Side-chain changes in a nanobody directed at a mycobacterial head decoration protein

The starting design was a 124-residue nanobody that sat against the strands and neighbouring loops of the head decoration protein from Mycolicibacterium peregrinum. All structures and effects described here were computed, and none was confirmed by experiment. Residues are numbered sequentially along each chain, without an antibody numbering scheme.

Target sequence: MSTDISVRSSSYQVEDRSWLVGTHGVDITPGITLDISKFTVVNGYIKSGQPLGKITATGLYGPYDNALSNGQEVCAGLLFSSVRAVDANGTALVKVGGARFIHGLVNTAKLPAAVDATGKADLPLIVWL

Starting design: DVQLVESGGGLVQPGGSLRLSCAYSGSISSIVFMDWYRQAPGKERELVAGIKVGYDKYADSTNYADSVKGRFTISRDSAKNTVYLQMNSLKPEDTAVYYCNAVVYRDGEVYDYWGQGTQVTVSS

Backbone model:
């Protein structure tokens, strides 16, 4: 019998991983730390599928942005699971742990943000459908 | 279905080399990935190297785990339906069972096929 205390939370969020096709690569998702200050947080979360880039100076991850020159211009994966980016009081967190998806099949129409041809080339083991 | 047969494993001293082969056959026209994984005793299976298969005018794309970059090379001979893993400068930590994997995407469905594995032992 499951005691499902998530029902008591009213702030419960349904994970939308519709961008993921099949299960190939789901057990190969390196751990990362997000720099929350680099993201636009919507409803307290950063959505799975968000394209990511590694900030060279800090080793933290922000959104992929081909216009930058700090390391974020290289697409380093897609955020595997949505992460809460605010505390219980709604205050933005500073750093949050996550995982990056780097190998498998992706439905590009379902991603929360577009990945350009340069970003797709940065992830050679993703099949972009 | 896709059938995969690995070969080329064995015992080798540190610093030595081995070349693994994975012969693939069957319904191979929709393979999208050919990968090598390894699993050491008591450890999780890990990706070693992978090929995203290129068709027609497109070349294959390859990638490597950080632990093997510069030492291992994955390649594919499409005429022989064989994927190779050339392993140089072998270390005791490379000791594992090595598995070939093929991923097929066909008619909106994803299928995984695995070989039986081949043992690589790096020991003095």
């Amino acid at each position: 019998m499951s005691t499902d205390i998530s029902v008591r939370s009213s702030s419960y969020q349904v994970e939308d991983r519709s961008w993921l096709v099949g299960t190939h690569g789901v057990d190969i998702t390196p751990g990362i730390t997000l720099d929350i200050s680099k993201f636009t947080v919507v409803n307290g979360y950063i959505k799975s599928g968000q394209p990511l880039g590694k900030i060279t100076a800090t080793g933290l991850y922000g959104p992929y942005d081909n216009a930058l020159s700090n390391g974020q211009e290289v697409c380093a994966g897609l955020l595997f699971s949505s992460v809460r980016a605010v505390d219980a009081n709604g205050t933005a967190l500073v750093k949050v742990g996550g995982a990056r998806f780097i190998h498998g099949l992706v439905n590009t129409a379902k991603l929360p943000a577009a990945v350009d041809a340069t970003g797709k080339a940065d992830l050679p083991l993703i099949v972009w459908l | 279905d896709v059938q995969l047969v690995e070969s080329g494993g064995g015992l080798v001293q540190p610093g030595g080399s081995l070349r693994l082969s994975c012969a693939y056959s069957g319904s191979i026209s929709s393979i999208v990935f050919m990968d090598w994984y390894r699993q050491a005793p008591g450890k999780e299976r890990e990706l070693v190297a992978g090929i995203k298969v290129g068709y027609d005018k497109y070349a294959d794309s390859t990638n490597y785990a950080d632990s093997v970059k510069g030492r291992f090379t994955i390649s594919r001979d499409s005429a022989k339906n064989t994927v190779y893993l050339q392993m140089n400068s072998l270390k005791p930590e490379d000791t594992a069972v090595y598995y070939c994997n093929a991923v097929v995407y066909r008619d909106g469905e994803v299928y995984d096929y695995w070989g039986q594995g081949t043992q690589v032992t790096v020991s003095s």

In CDR1, F33 lay across target H24, H103, G104, L105, L125 and V127, while D35 hydrogen-bonded to both histidines. K52 in CDR2 reached target I126 and V127. In CDR3, V103 and D112 met target H24, and Y105 and V110 flanked target L105. Framework residues covered target I28 and P124 and formed a salt bridge with target D27.

The first variant combined I51M in CDR2 with Y105L in CDR3 and was predicted to be favorable for binding. Binder position 51 only grazed target L125 with either side chain, and the new leucine rested on target L105 and L129 as the tyrosine had. Leucine is chemically suited to such a patch, but the contacts did not explain the gain or show which change produced it. Both were carried forward in the parent sequence, the best design at each stage.

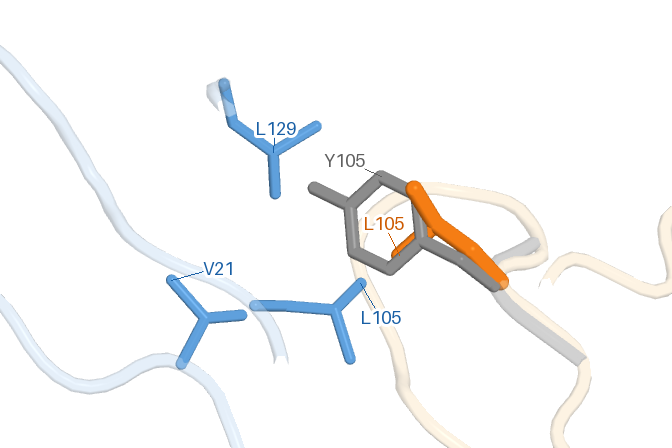
Y105L beside target V21, L105 and L129, with the old side chain gray, the new one orange and target residues blue, as in all close-ups. Only one of the repeated predictions is pictured each time, with dashes for its possible hydrogen bonds; only those that persist from model to model count as bonds in the text.

Together, F33Y in CDR1 and G50P in CDR2 rendered the binder less sticky toward the target in the prediction. The tyrosine added hydrogen bonds to the backbone of target G104, L125 and V127, and proline filled space against target H103 and L125. However, binder D35 lost its bond to target H103, and binder D112 its bond to target H24. The new contacts may have come at the expense of the histidine network, and the pair was dropped.

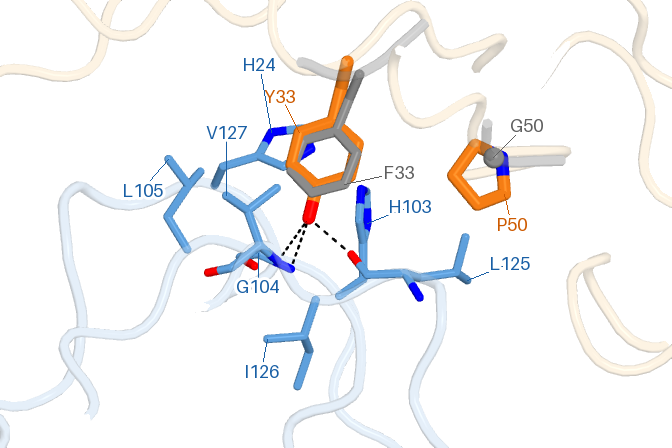
F33Y and G50P with target H24, H103, G104, L105 and L125 to V127.

With F33H in place, the binder was expected to bind far more loosely. Phenylalanine had spanned six target residues, whereas the variant could not be placed reliably on the target. A smaller, polar ring was probably a poor substitute among the target's leucines and valine, and F33 was retained.

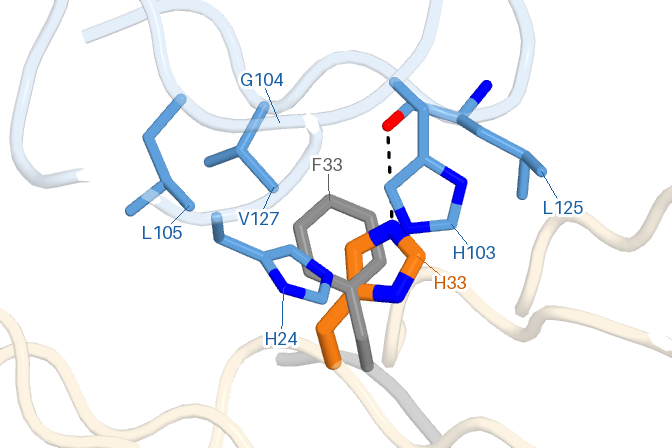
F33H with target H24, H103, G104, L105, L125 and V127.

Binding was next evaluated for K52I in CDR2, which was predicted to help. The lysine had hydrogen-bonded to the backbone of target I126 and leaned on V127. Isoleucine gave up that bond but nestled against both target L125 and V127. Binder Y55 and Y58 also reached target V127, with Y58 bonding to the backbone of target W128, although binder L105 left target L129. A compact hydrophobic residue apparently suited this strand and let the loop settle along it. K52I joined the parent sequence.

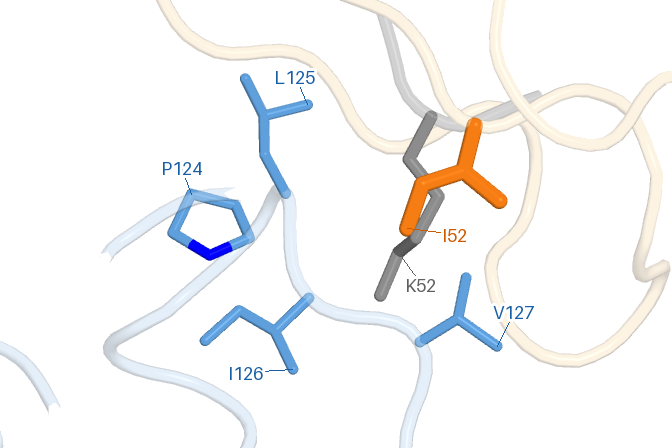
K52I with target P124, L125, I126 and V127.

As for F33Y alone, the binder ended up with much worse predicted binding. The hydroxyl-bearing ring again bonded to the backbone of target G104 and L125, but it no longer packed against L125, and binder D35 lost packing with target H103. Accommodating the hydroxyl may have cost more than its hydrogen bonds returned. The parent sequence kept phenylalanine.

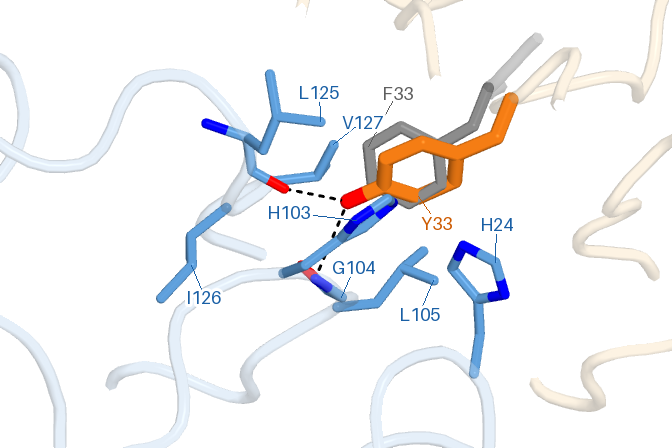
F33Y with target H24, H103, G104, L105 and L125 to V127.

The CDR2 pair G50H and I52Y was computed to be strongly unfavorable for binding. Glycine had only skimmed target L125, and isoleucine had fitted against target L125 and V127, but with two rings in their place no dependable complex emerged. Crowding was a plausible cause, though neither change could be blamed individually, and both were discarded.

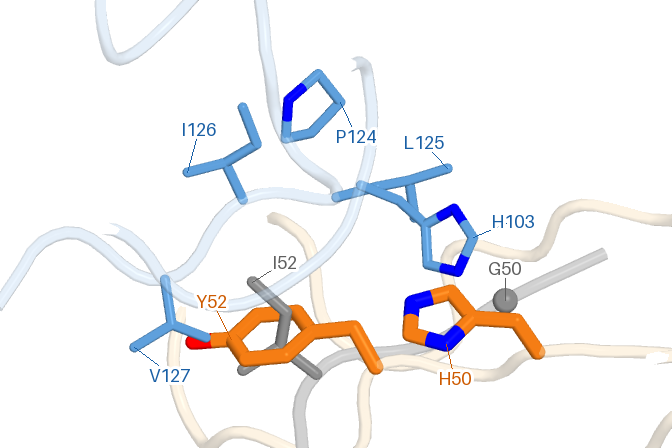
I52Y and G50H with target H103 and P124 to V127.

V32I in CDR1 made the modelled binder much less sticky. Valine had rested on target L105, whereas the larger isoleucine merely brushed target L105 and V127. Binder Y55 gained contact with target L129, but framework Y37 lost target I28. The extra carbon may have shifted how the binder sat, so valine stayed.

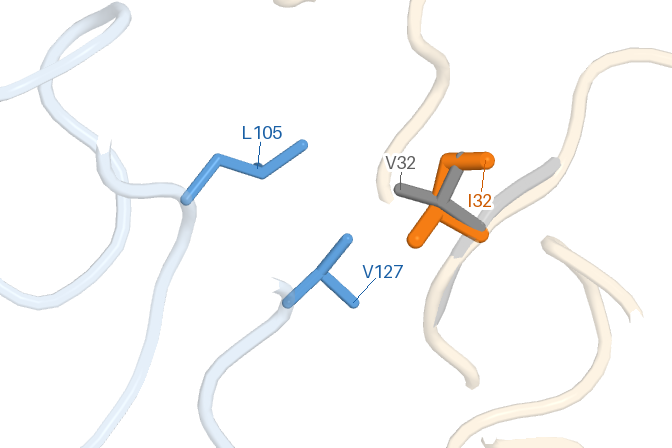
V32I with target L105 and V127.

Once D112R was introduced into CDR3, the binder was predicted to bind about as before. Arginine preserved the hydrogen bond to target H24 and added a salt bridge to target D27, while binder F33 lost target L125 and binder V110 lost target L105. These effects may have cancelled, and the position evidently tolerated either charge. The change was not carried forward.

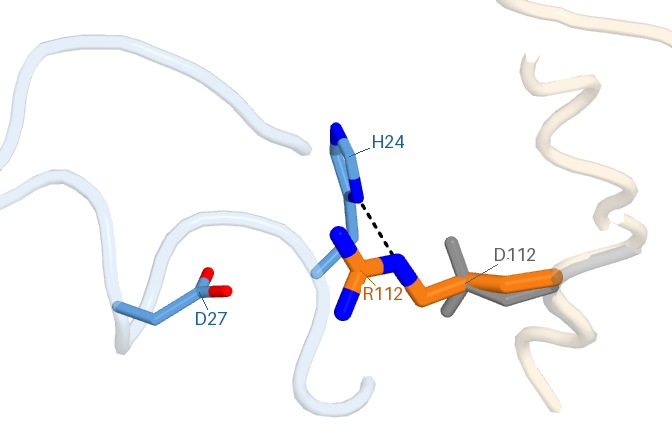
D112R with target H24 and D27.

Evaluation of V103T in CDR3 indicated that it helped predicted binding. Valine had simply packed against target H24. Threonine, nearly identical in shape, kept that contact and added a hydrogen bond to the histidine. Binder D112 also packed against target H24, though binder F33 slipped off target L125. The gain probably came from supplying a polar partner without adding bulk, and V103T entered the parent sequence.

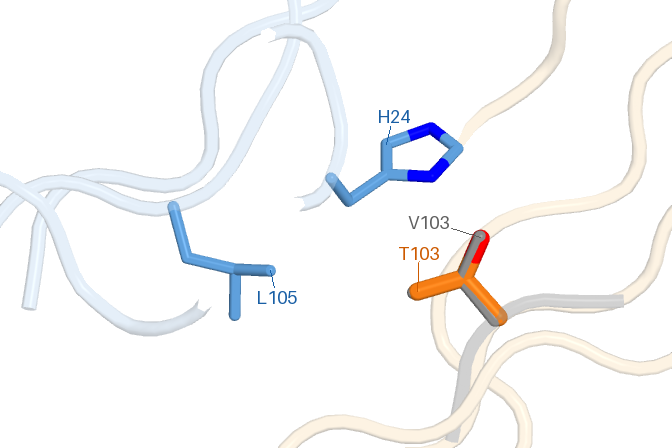
V103T with target H24 and L105.

With I28T in CDR1, the binder ended up binding about as well as before in the model. Neither side chain made lasting contact with the target, which likely explained the indifference, although framework L47 lost its contact with target H103. The parent sequence was left unchanged.

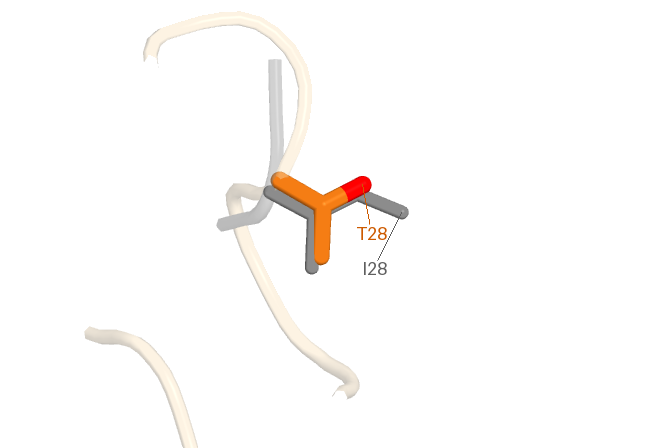
I28T in the binder, with no target residue near enough to be drawn.

Combining D35E in CDR1 with L105D in CDR3 was predicted to be highly unfavorable for binding. Binder D35 had bridged target H24 and H103, and binder L105 had lain against target L105, but the variant yielded no trustworthy binding geometry. Glutamate may have been too long for the histidine pair, or aspartate too polar beside a leucine. The two effects could not be separated, and neither change was kept.

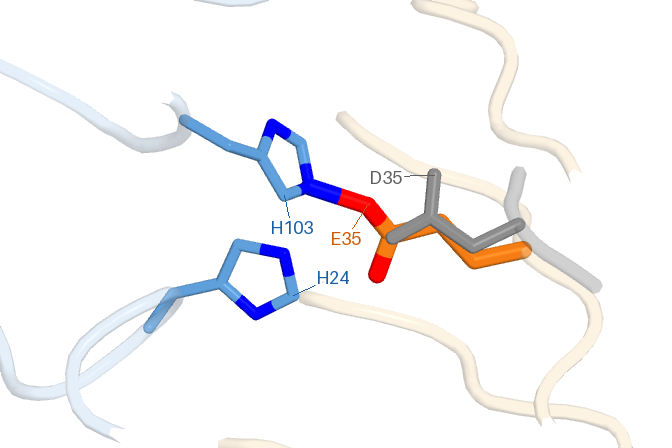
D35E with target H24 and H103.

Y58D in CDR2, together with D112I in CDR3, left the binder far less sticky by prediction. The tyrosine had covered target V127 and W128 and bonded to the W128 backbone, while the aspartate had bonded to target H24. No convincing arrangement was found for the variant. Losing the aromatic surface, the histidine's polar partner or both could have been responsible, and the pair was set aside.

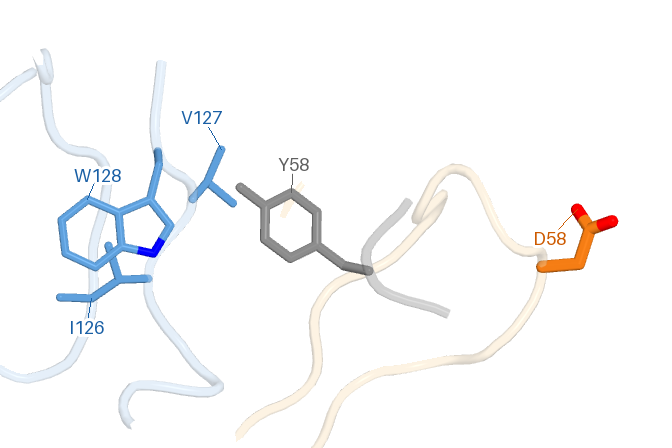
Y58D with target I126, V127 and W128, the variant laid onto the parent sequence's pose.

When F33I was introduced, the binder was expected to bind much more loosely. Isoleucine still met target H103, L105 and V127 but did not reach H24 or G104. Binder V32 lost target L105, and binder Y58 lost both its packing on target V127 and its bond to target W128. Taken with the histidine and tyrosine results, this suggested that the site called for a broad, flat and entirely nonpolar ring. F33 again remained.

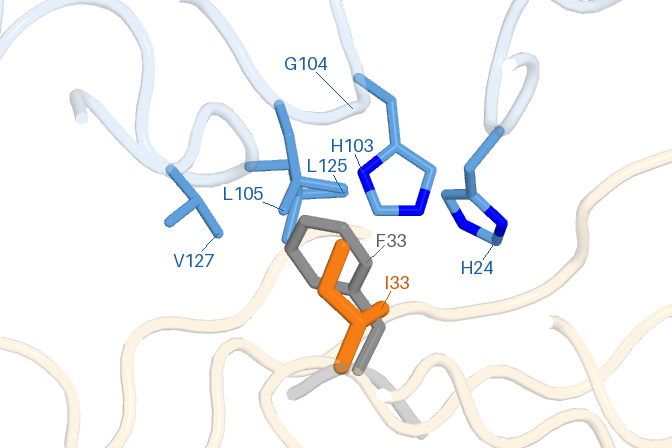
F33I with target H24, H103, G104, L105, L125 and V127.

Binding was then evaluated for I52L, which hurt it severely in the prediction. Where isoleucine had sat firmly on target L125 and V127, leucine only skirted these residues and P124. Binder Y58 lost the same two interactions as in the preceding variant, and binder V32 again left target L105. Because the two side chains are isomers, the loss pointed to shape, in particular to branching next to the backbone. Isoleucine was retained.

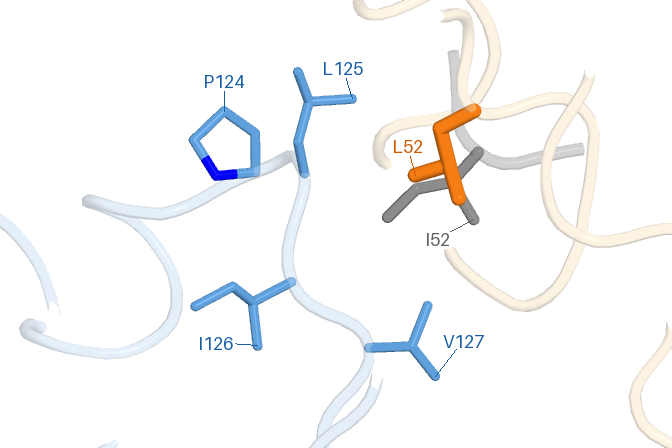
I52L with target P124, L125, I126 and V127.

As for V110L in CDR3, the binder ended up with far worse computed binding. Valine had contacted target V21, G22 and L105, and leucine kept only the last two. Binder V32 and L105 both lost target L105, which binder Y55 now touched, and framework L47 lost target H103. The longer side chain seemed to disturb the cluster around that leucine, and the change was dropped.

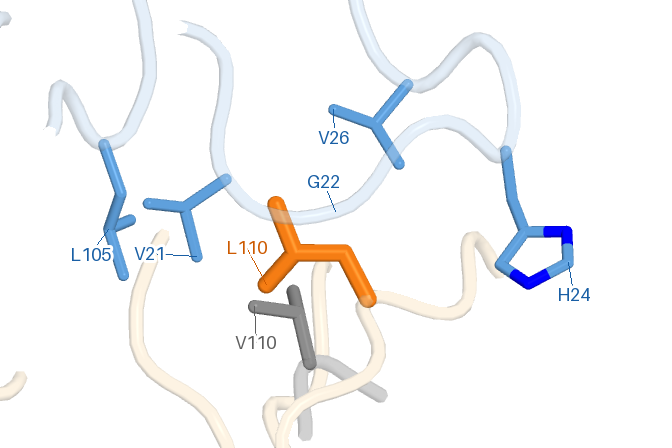
V110L with target V21, G22, H24, V26 and L105.

I52V was predicted to be neutral for binding. Valine maintained the packing on target L125 and V127. Framework S61 lost a hydrogen bond to the backbone of target P124, while binder V32, F33 and L105 gained contacts with target V127, L125 and L129, respectively. Valine shares the beta-branching of isoleucine, which supported the inference drawn from leucine. With no clear gain, the parent sequence kept I52.

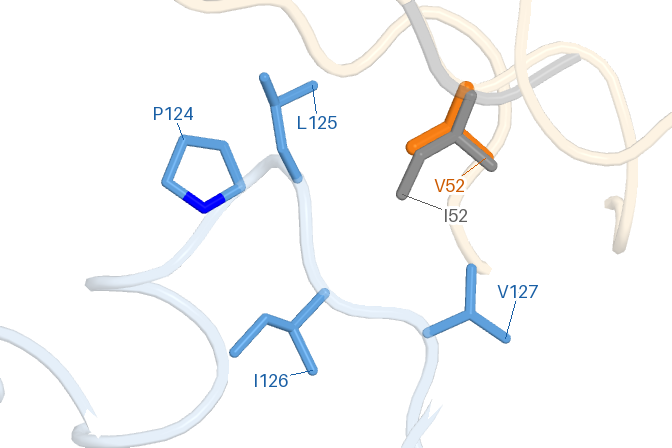
I52V with target P124, L125, I126 and V127.

The best design therefore carried I51M, K52I, V103T and Y105L. It was predicted to bind far better than the starting design, and its interface was modelled with confidence.

Final design: DVQLVESGGGLVQPGGSLRLSCAYSGSISSIVFMDWYRQAPGKERELVAGMIVGYDKYADSTNYADSVKGRFTISRDSAKNTVYLQMNSLKPEDTAVYYCNATVLRDGEVYDYWGQGTQVTVSS

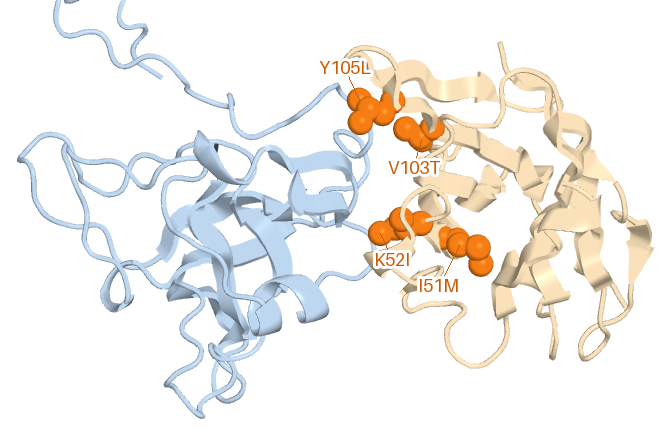
The whole final complex, with the target pale blue, the binder pale orange and the side chains at I51M, K52I, V103T and Y105L as orange spheres.

Overall, the predictions favored close-fitting hydrophobic groups on the target's strands and polar partners for its histidines. Binder position 33 needed phenylalanine across target H24, H103, G104, L105 and V127. Position 52 preferred a beta-branched hydrophobic residue, isoleucine or valine, against target L125 and V127, with binder Y58 extending the contact to W128. Around target L105, valine was favored at binder positions 32 and 110, alongside leucine at 105. Target H24 was best served by threonine at binder position 103, together with D35, which also bonded to target H103, and a hydrogen-bonding residue of either charge at 112. The predictions argued against tyrosine, histidine or isoleucine at binder position 33, leucine at 52 and added bulk at 32 or 110. Bulky residues at 50 and acidic ones at 58 or 105 also warranted caution, although they were examined only alongside other changes.